Q: What is the target, and how does the starting nanobody sit on it?

A: The target is a YggU family protein from Blumeria, the powdery mildew fungus; the sequence shown may be one domain of it. Everything below is computed: a structure prediction model, not a laboratory assay, supplies the poses and decides whether each change counts as a gain or a loss. Binder residues are numbered sequentially along the chain, not by an antibody scheme.

Target sequence: MFTTPYRKISAIKYIGNRILLQCQIKTGVAMVRSGIISVSDDQVKIGVIAQPRDSEANSEVCRVLSELFKCPMSDVEIVRGHKSRVKRLAIMQIGVKWGDNVEKITTEIRNKLEQAVNK

Starting nanobody: QVQLVESGGGSAQPGGSLRLSCAVSGSNDNIQAVGWFRQAPGKQRELVARINAVLDLINYADSVKGRFTISRDNGWNTVYLQSNSLKPEDSAVYYCNVKALGGGFRGTEEYWGQGTQVTVSS

In silico complex, binder last:
């Protein structure tokens, strides 16, 4: 019997006019270390000040992404993992279609995230 | 709080070029998008070219692809539209547009310039 190829979970997807991020959340970090900690092929690590199990952690994650992508908080949604350190986040892009080249768009999203590391 | 002033319009022959500029003043540290729209008499205002300032992505209307180039300076103080191979169909008032995130956690605010006329004669 053939092994089924495992589907690699990408840190970043662009579908429709949504940015989808696969995130791992580190809670209880100092303020100067909050924000994007690292970007890998399969996850974006985000540090937040809120303590573990604090309901404020979800809001803080959304605020980090809202500030980075310069969008309102209402455009950032946790679509999976509300009670988990592993979360899937959706970010609505403003307005219109930004071209057909999903690879280029994904690369620019990764660049934006990587430029924010060590904030 | 953003103010926009267009310049560089005028008359051109078919096949000619014009460079439009938009001076952006006021608070420009939360710009989401900048762009150019145009409106010919009796027609609806239409997108010409737009830059996503967050992701540095550009969109052009099909009618101007390959002929027009949008650009900006590093500080987002000036937005340009290089308009080459002009056609009579390009005649319109051209408007600069900026979308910016409002202060704090407010929504998107949209700003328009007063427009600059481009006329392409036969």
């Amino acid at each position: 019997m053939f092994t089924t190829p495992y589907r690699k979970i990408s840190a970043i997807k662009y579908i429709g006019n949504r940015i989808l991020l696969q995130c791992q959340i580190k809670t209880g970090v100092a303020m100067v270390r909050s924000g994007i900690i690292s970007v890998s092929d399969d996850q974006v690590k985000i540090g937040v000040i809120a303590q573990p199990r604090d309901s404020e952690a979800n809001s803080e994650v959304c605020r980090v992404l809202s500030e980075l992508f310069k969008c309102p908080m209402s455009d950032v949604e946790i679509v999976r993992g509300h009670k988990s350190r592993v979360k899937r986040l959706a970010i609505m892009q403003i307005g219109v279609k930004w071209g057909d080249n999903v690879e280029k768009i994904t690369t620019e999203i990764r660049n934006k995230l990587e430029q924010a590391v060590n904030k | 709080q953003v103010q926009l002033v267009e310049s560089g319009g005028g008359s051109a022959q078919p096949g000619g070029s014009l460079r439009l500029s938009c001076a952006v003043s006021g608070s420009n540290d939360n710009i989401q998008a900048v762009g150019w729209f145009r409106q010919a008499p009796g027609k609806q205002r239409e997108l010409v070219a737009r830059i996503n300032a967050v992701l540095d992505l550009i969109n052009y209307a099909d009618s101007v692809k390959g002929r027009f180039t949008i650009s900006r300076d590093n500080g987002w103080n000036t937005v340009y539209l290089q308009s080459n191979s002009l056609k009579p169909e390009d005649s319109a008032v051209y408007y600069c547009n900026v979308k910016a995130l409002g202060g704090g956690f407010r929504g998107t605010e949209e700003y328009w310039g007063q427009g600059t006329q481009v006329t392409v004669s036969s």

In the predicted complex, all three CDRs touch the target. In CDR1, the backbone of binder Asp29 hydrogen-bonds to target Lys70, while the side chain of Gln32 hydrogen-bonds to the backbone of Lys70 and rests on target Ile94. CDR2 supplies most of the greasy contact. Val54 lies against target Phe69 and Lys70, Leu55 against Phe69 and Ile109, and Leu57 against Trp98, Ile105 and Glu108. Arg50, Asn52 and Asn59 also lean on Trp98, and Asn59 hydrogen-bonds to the backbone of Lys97. In CDR3, Leu101 covers target Lys70, Cys71 and Pro72. This design is the first parent sequence.

## Round 1: Gln32Ile

Q: What happens when CDR1 residue Gln32, which bonds to the Lys70 backbone, becomes isoleucine?

A: The substitution is predicted to be damaging, so the parent sequence stays as it is. Ile32 rests on target Lys70 but no longer hydrogen-bonds to its backbone, and the contact with Ile94 goes too. Leu57 gains a contact with target Lys104. A likely reason is polarity: isoleucine's side chain cannot form a hydrogen bond.

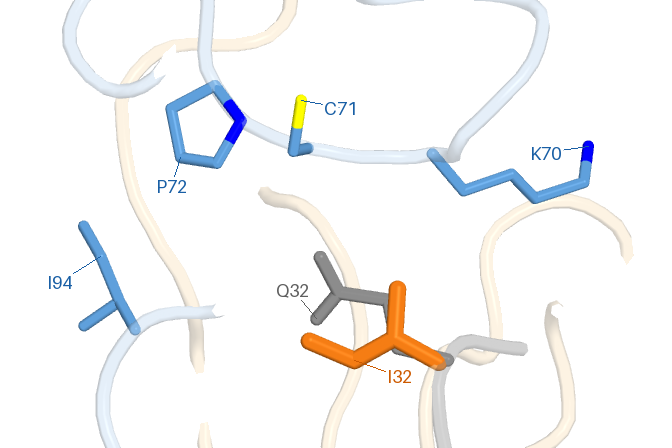
Close-up of Gln32Ile with target residues Lys70, Cys71, Pro72 and Ile94; the old side chain is gray, the new one orange and the target's residues blue. Each close-up shows one of several predicted models, with close polar atoms joined by dashes; only those that persist from model to model count as bonds in the text.

## Round 2: Ile31Val + Leu57Ser

Q: What if CDR1 residue Ile31 is trimmed to valine while CDR2 residue Leu57 becomes serine?

A: Together these are predicted to be strongly deleterious, and the parent sequence is kept. In the parent, Ile31 only grazes target Lys70, whereas Leu57 lies against Trp98, Ile105 and Glu108. The model cannot place the variant reliably, so there are no new contacts to read. Swapping a greasy side chain for a small polar one at position 57 is the more drastic change and may matter most, but the pair is not separated.

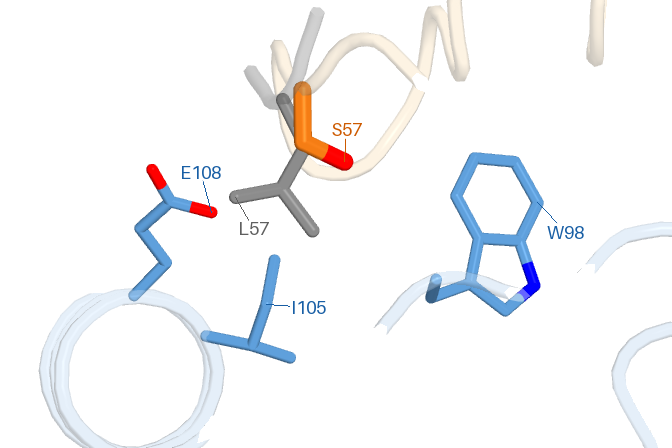
Close-up of Leu57Ser with target residues Trp98, Ile105 and Glu108.

## Round 3: Leu55Arg + Leu101Asn

Q: Can two greasy contacts, Leu55 in CDR2 and Leu101 in CDR3, be replaced by arginine and asparagine?

A: The pair is predicted to be severely damaging, and the parent sequence does not change. Leu55 sits against target Phe69 and Ile109, and Leu101 against Lys70, Cys71 and Pro72. With both replaced, the model offers no trustworthy arrangement. Putting a charge and a polar group where two leucines meet the target plausibly weakens the predicted interface, though this round cannot say which matters more.

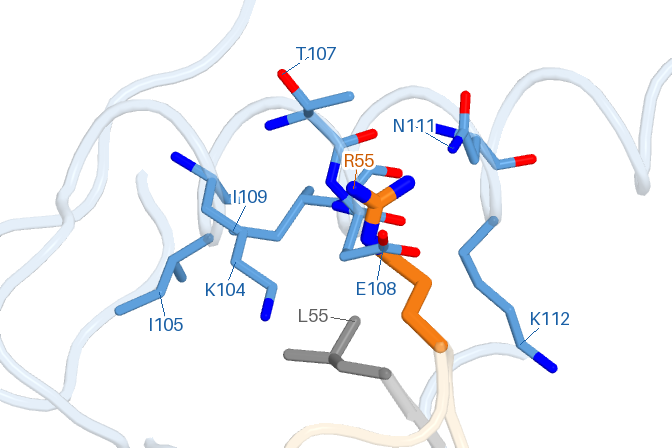
Close-up of Leu55Arg, laid onto the earlier design's pose, with target residues Lys104, Ile105, Thr107, Glu108, Ile109, Asn111 and Lys112.

## Round 4: Asp29Ser + Leu101Asn

Q: How does Leu101Asn fare when its partner is Asp29Ser in CDR1?

A: This combination is predicted to be deleterious, though less severely than the previous one, and the parent sequence holds. Ser29 has no steady contact, so the backbone bond to target Lys70 is gone. Asn101 gains a hydrogen bond to the backbone of Cys71 and still touches Cys71 and Pro72, but leaves Lys70. Elsewhere, Leu57 and Asn59 come away from Trp98, while Leu57 reaches Lys104 and Lys99 meets Val96. Asparagine's lower greasiness may contribute, but the two substitutions are not isolated.

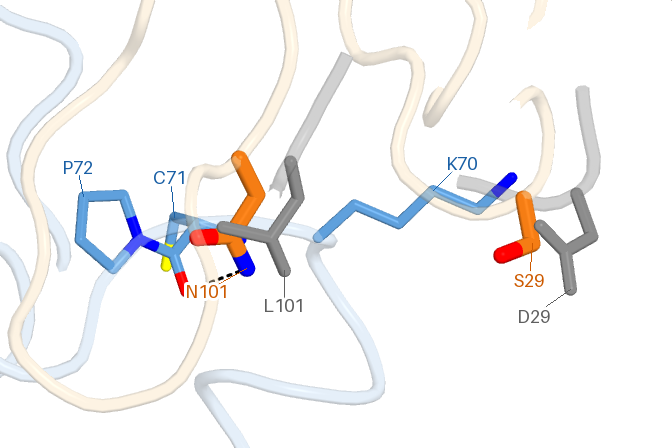
Close-up of Leu101Asn and Asp29Ser with target residues Lys70, Cys71 and Pro72.

## Round 5: Asp56Asn

Q: Does removing the negative charge of CDR2 residue Asp56 matter?

A: It is predicted to be neutral, so the parent sequence is retained. Neither Asp56 nor Asn56 makes a steady contact with the target, which fits the small effect. Leu57 next door does lose its contact with target Trp98, with no clear cost overall.

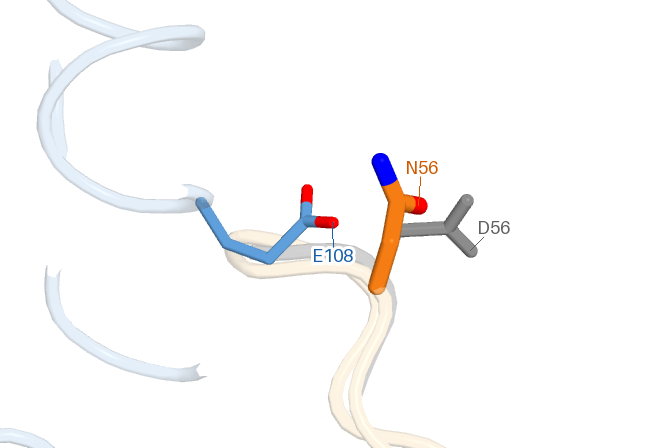
Close-up of Asp56Asn with target residue Glu108.

## Round 6: Ala33Phe + Lys99Ile

Q: Can larger, greasier side chains at Ala33 in CDR1 and Lys99 in CDR3 add useful contact?

A: The pair is predicted to be tolerated, with no real gain, and is not carried forward. Ala33 only brushes target Ile94, while Phe33 rests on Ile94 and Trp98. Lys99 has no steady contact, whereas Ile99 meets Ile94. Phe105 also forms a backbone-to-backbone hydrogen bond with Met73, and Thr108 touches Pro72. The contacts do not explain why these additions bring no predicted benefit.

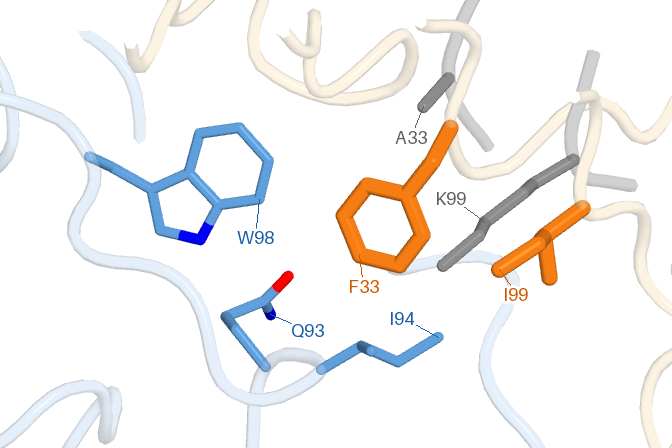
Close-up of Ala33Phe and Lys99Ile with target residues Gln93, Ile94 and Trp98.

## Round 7: Ala33Pro

Q: What does proline do at position 33, where alanine just reaches target Ile94?

A: It is predicted to be strongly damaging, and the parent sequence stays. The model no longer finds a dependable pose. Since the much larger phenylalanine is tolerated here alongside Lys99Ile, size alone is an unlikely cause; proline's rigid ring is a more plausible one.

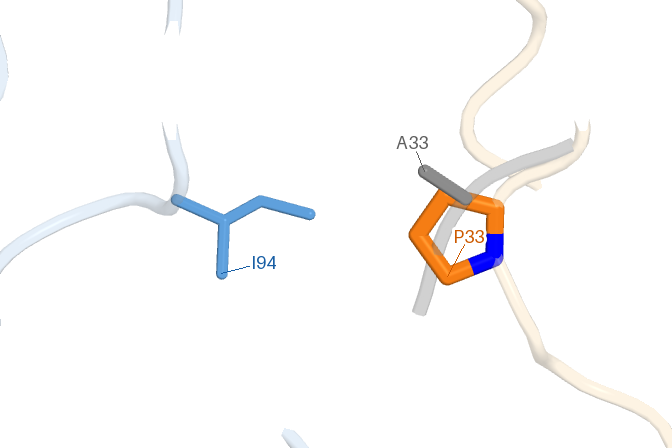
Close-up of Ala33Pro, laid onto the earlier design's pose, with target residue Ile94.

## Round 8: Gln32Glu + Val54Tyr

Q: What if Gln32 takes on a negative charge while CDR2 residue Val54 becomes the bulkier tyrosine?

A: The two together are predicted to be highly deleterious, so neither is kept. In the parent, Gln32 bonds to the Lys70 backbone and touches Ile94, and Val54 lies against target Phe69 and Lys70. No reliable pose emerges for the variant. Tyrosine's extra size may be hard to fit, but the round does not show which substitution is responsible.

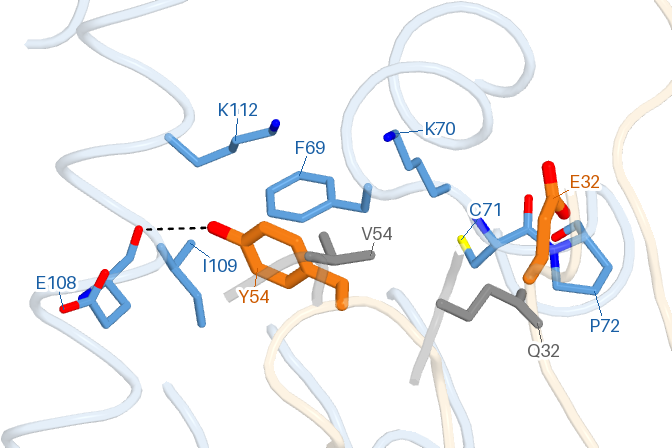
Close-up of Gln32Glu and Val54Tyr with target residues Phe69, Lys70, Cys71, Pro72, Glu108, Ile109 and Lys112.

## Round 9: Leu55Trp

Q: If Leu55 makes greasy contact with target Phe69 and Ile109, would a larger aromatic side chain do more?

A: No: the substitution is predicted to be severely damaging, and leucine remains in the parent sequence. The complex cannot be placed with confidence. Tryptophan is greasy too, so its bulk is the likelier problem.

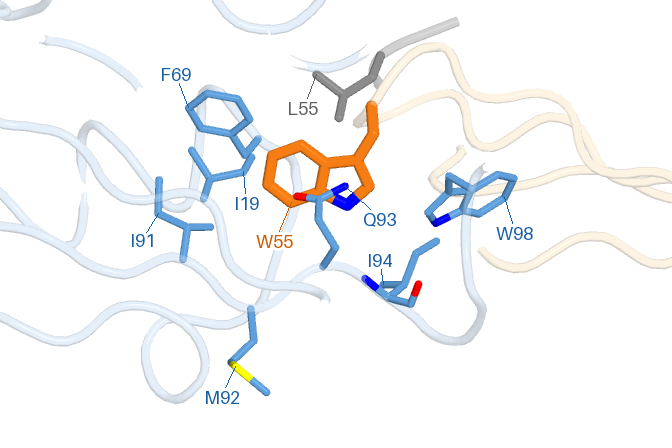
Close-up of Leu55Trp, laid onto the earlier design's pose, with target residues Ile19, Phe69, Ile91, Met92, Gln93, Ile94 and Trp98.

## Round 10: Asp29Ser + Ala33Ile + Thr108Asn + Glu109Asp

Q: What is the net effect of changing two CDR1 positions, 29 and 33, together with CDR3 neighbors 108 and 109?

A: The set is predicted to be neutral, and the parent sequence is unchanged. Ser29 just grazes target Lys70, without the backbone bond that Asp29 makes. Ile33 rests on Ile94 and Trp98, and Asn108 on Pro72 and Ile94, where Ala33 and Thr108 had only slight contact. Position 109 stays clear of the target. Asn59 loses its bond to the Lys97 backbone. Gains and losses may offset one another, but individual effects stay hidden.

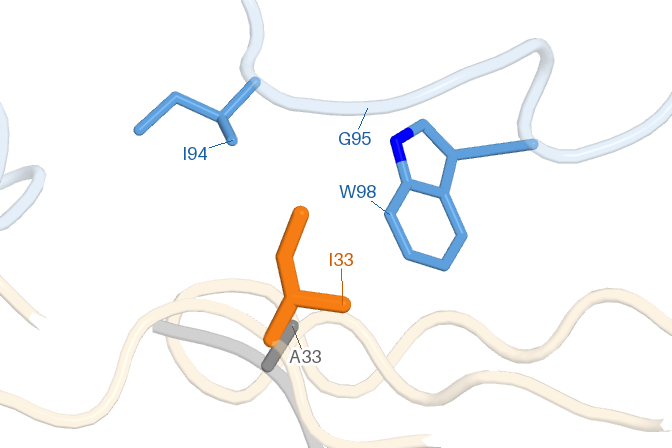
Close-up of Ala33Ile with target residues Ile94, Gly95 and Trp98.

## Round 11: Arg50Ile + Asn52Ile + Val54Glu + Thr108Val

Q: Can CDR2 exchange polar Arg50 and Asn52 for isoleucine, and greasy Val54 for glutamate, with Thr108Val added in CDR3?

A: This group is predicted to be strongly deleterious, leaving the parent sequence in place. Arg50 and Asn52 normally lean on target Trp98, Val54 covers Phe69 and Lys70, and Thr108 skims Pro72. The variant has no dependable pose. A negative charge facing the greasy ring of Phe69 is one plausible fault, but four simultaneous changes prevent any firm assignment.

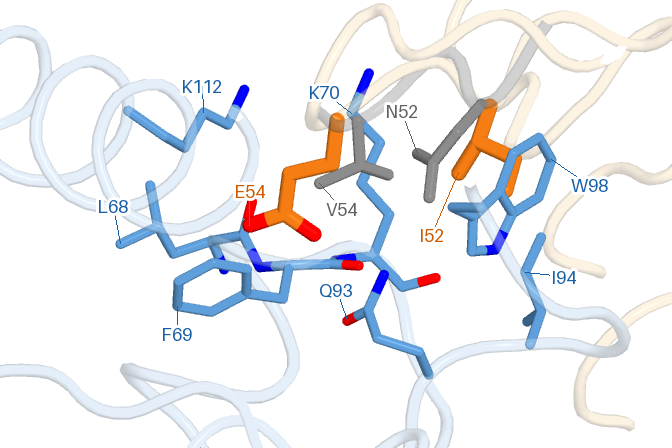
Close-up of Val54Glu and Asn52Ile, laid onto the earlier design's pose, with target residues Leu68, Phe69, Lys70, Gln93, Ile94, Trp98 and Lys112.

## Round 12: Gly103Pro

Q: Does CDR3 residue Gly103, which has no steady contact with the target, accept proline?

A: Yes, the substitution is predicted to be tolerated, but it offers no improvement and is not adopted. Pro103 also stays clear of the target, consistent with a small effect. The backbone bond from Asp29 to target Lys70 disappears, without a clear penalty.

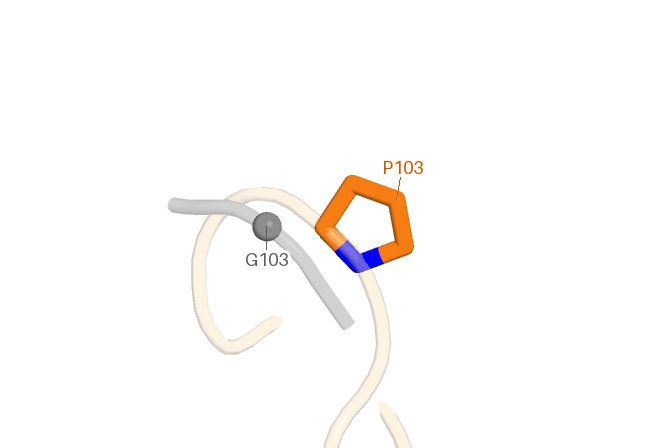
Close-up of Gly103Pro, with no target residue close enough to be drawn.

## Round 13: Phe105Met

Q: What changes when CDR3 residue Phe105, which skims target Glu67 and Met73, becomes methionine?

A: Little changes overall: the prediction is neutral, and phenylalanine stays. Met105 settles against target Ser66 and Glu67. Meanwhile Leu57 trades its contact with Trp98 for one with Lys104. The local gain and distant loss may balance, though the contacts do not prove it.

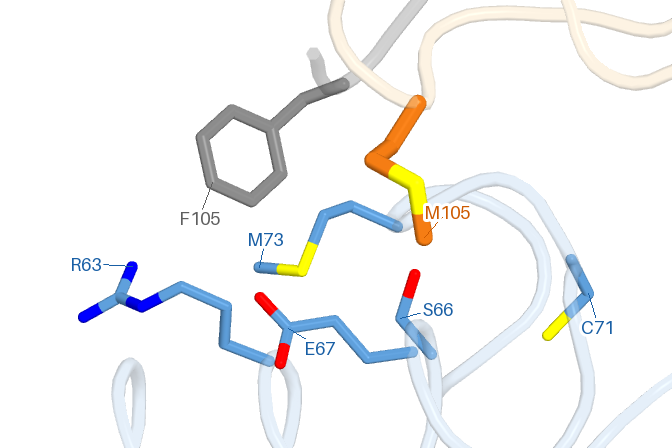
Close-up of Phe105Met with target residues Arg63, Ser66, Glu67, Cys71 and Met73.

## Round 14: Ala33Leu + Asn52Ser + Asp56Asn + Phe105Tyr

Q: What do these four substitutions, spread across all three CDRs, do together?

A: They are predicted to be beneficial, and all four enter the new parent sequence. Leu33 rests on target Val96 and Trp98, and Ser52 keeps the Trp98 contact of Asn52. Asn56, like Asp56, has no steady contact. Tyr105 lies against Arg63 and Glu67, hydrogen-bonds to Glu67, and pairs backbone to backbone with Met73. Val54 also reaches Lys112. Tyrosine keeps an aromatic ring while adding a polar group, which may help, but the gain belongs to the set.

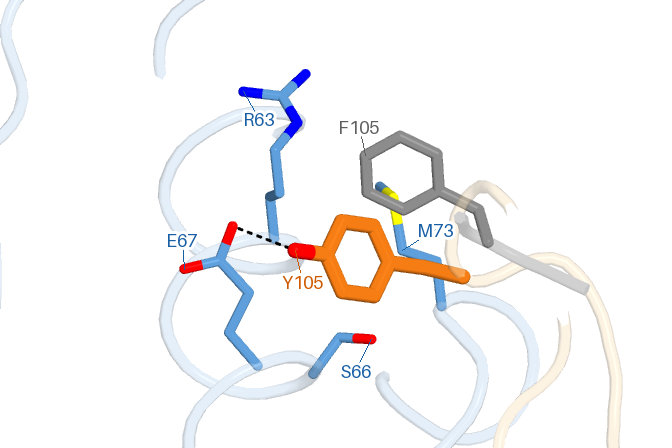
Close-up of Phe105Tyr with target residues Arg63, Ser66, Glu67 and Met73.

## Round 15: Asp29His + Gly107Ile

Q: Can the new parent accept histidine at CDR1 position 29 and isoleucine at CDR3 position 107?

A: The pair is predicted to be severely damaging, and the parent sequence from the previous round stands. There, Asp29 skims target Lys70 and Gly107 skims Pro72. The model cannot settle the variant into a reliable pose. Isoleucine's greasy bulk in place of glycine is a possible cause, but the loss cannot be divided between the two.

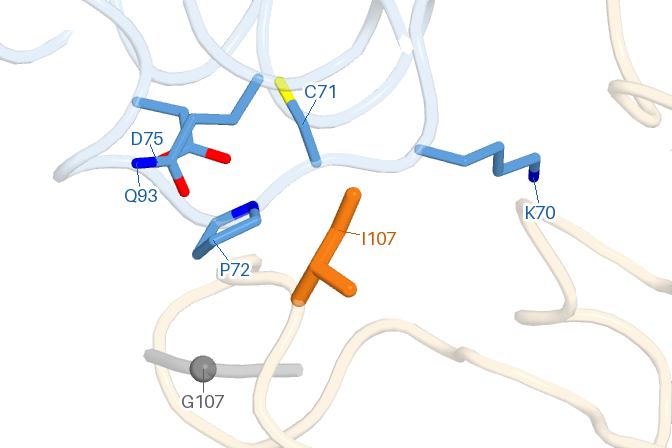
Close-up of Gly107Ile, laid onto the earlier design's pose, with target residues Lys70, Cys71, Pro72, Asp75 and Gln93.

## Round 16: Gly103Pro + Gly107Asp

Q: What if two CDR3 glycines are replaced at once, with proline at 103 and aspartate at 107?

A: Here the prediction is advantageous, and both substitutions join the parent sequence. The contacts do not explain the gain. Pro103 stays away from the target, Asp107 only skims Pro72 as Gly107 did, and Gln32 even loses its bond to the Lys70 backbone. Gly103Pro alone is neutral in the original parent, but Gly107Asp is not tested alone, so the credit remains shared.

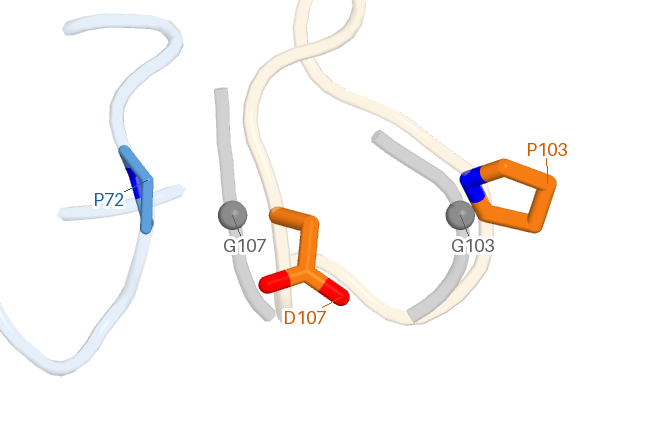
Close-up of Gly107Asp and Gly103Pro with target residue Pro72.

## Round 17: Ile31Phe

Q: What does an aromatic side chain do at CDR1 position 31, where isoleucine just touches target Lys70?

A: It is predicted to be beneficial, and Phe31 is carried forward. Its own contact remains slight. Nearby, Gln32 gains contact with target Cys71, and Tyr105 gains Met73, while Asn30 loses a hydrogen bond to Lys70. Phenylalanine's larger aromatic side chain may favor this arrangement indirectly, but the contacts alone do not settle why.

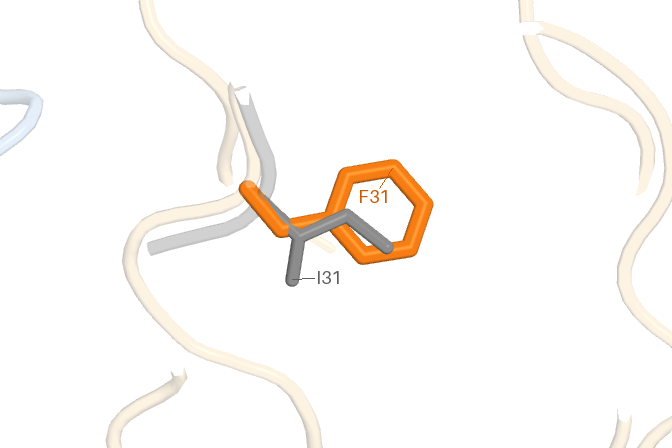
Close-up of Ile31Phe, with no target residue close enough to be drawn.

## The design that emerges

Q: Which design is the overall best, and how does it sit?

A: It is the parent sequence after Ile31Phe, which also carries the substitutions from rounds 14 and 16. It is predicted to be far better than the starting nanobody, with a confidently modelled interface.

Final nanobody: QVQLVESGGGSAQPGGSLRLSCAVSGSNDNFQLVGWFRQAPGKQRELVARISAVLNLINYADSVKGRFTISRDNGWNTVYLQSNSLKPEDSAVYYCNVKALGPGYRDTEEYWGQGTQVTVSS

Leu33 and Ser52 rest on target Trp98, and Arg50 hydrogen-bonds to the backbone of Gly95. Val54, Leu55 and Leu57 cover the greasy and charged surface from Phe69 to the helix containing Ile105, Glu108, Ile109 and Lys112. Leu101 covers Lys70, Cys71 and Pro72, while Tyr105 engages Arg63, Ser66, Glu67 and Met73.

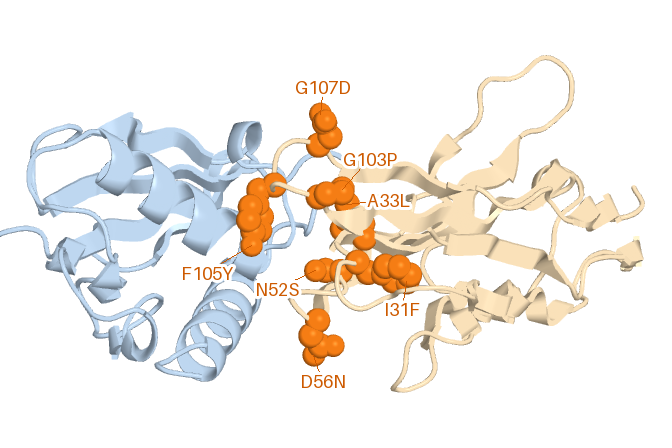
The whole final complex, with the target pale blue, the binder pale orange, and the side chains that differ from the start shown as orange spheres.

## What this target wants from a binder

Q: What do the predictions favor?

A: They favor a greasy CDR2 ridge. Leucine at 55 has the clearest support, because tryptophan alone is strongly damaging and arginine fails in a pair. Leucine at 57 and valine at 54 also look worth keeping, although their replacements were tested only in combinations. In CDR3, Leu101 suits the Lys70 to Pro72 loop; asparagine there appears only in two losing pairs, so its own cost is uncertain.

Around that ridge, polar side chains have a place. Gln32 is favored over isoleucine, yet its bond to the Lys70 backbone is not essential, since a later gain comes without it. Asn59 bonds to the Lys97 backbone but is never substituted. Tyrosine at 105 is promising beside Glu67 and Met73, though it arrives with three other changes, and methionine there is merely neutral.

Position 33 accepts larger greasy side chains in several combinations, with leucine part of a winning set, but proline should be avoided. Phenylalanine at 31 has direct support as a single substitution. In CDR3, Pro103 with Asp107 is favored as a pair, while isoleucine at 107 is suspect. Above all, the predictions advise against excess bulk at 55 and against placing charge on the greasy CDR2 surface, and they show that added contacts do not guarantee a better design.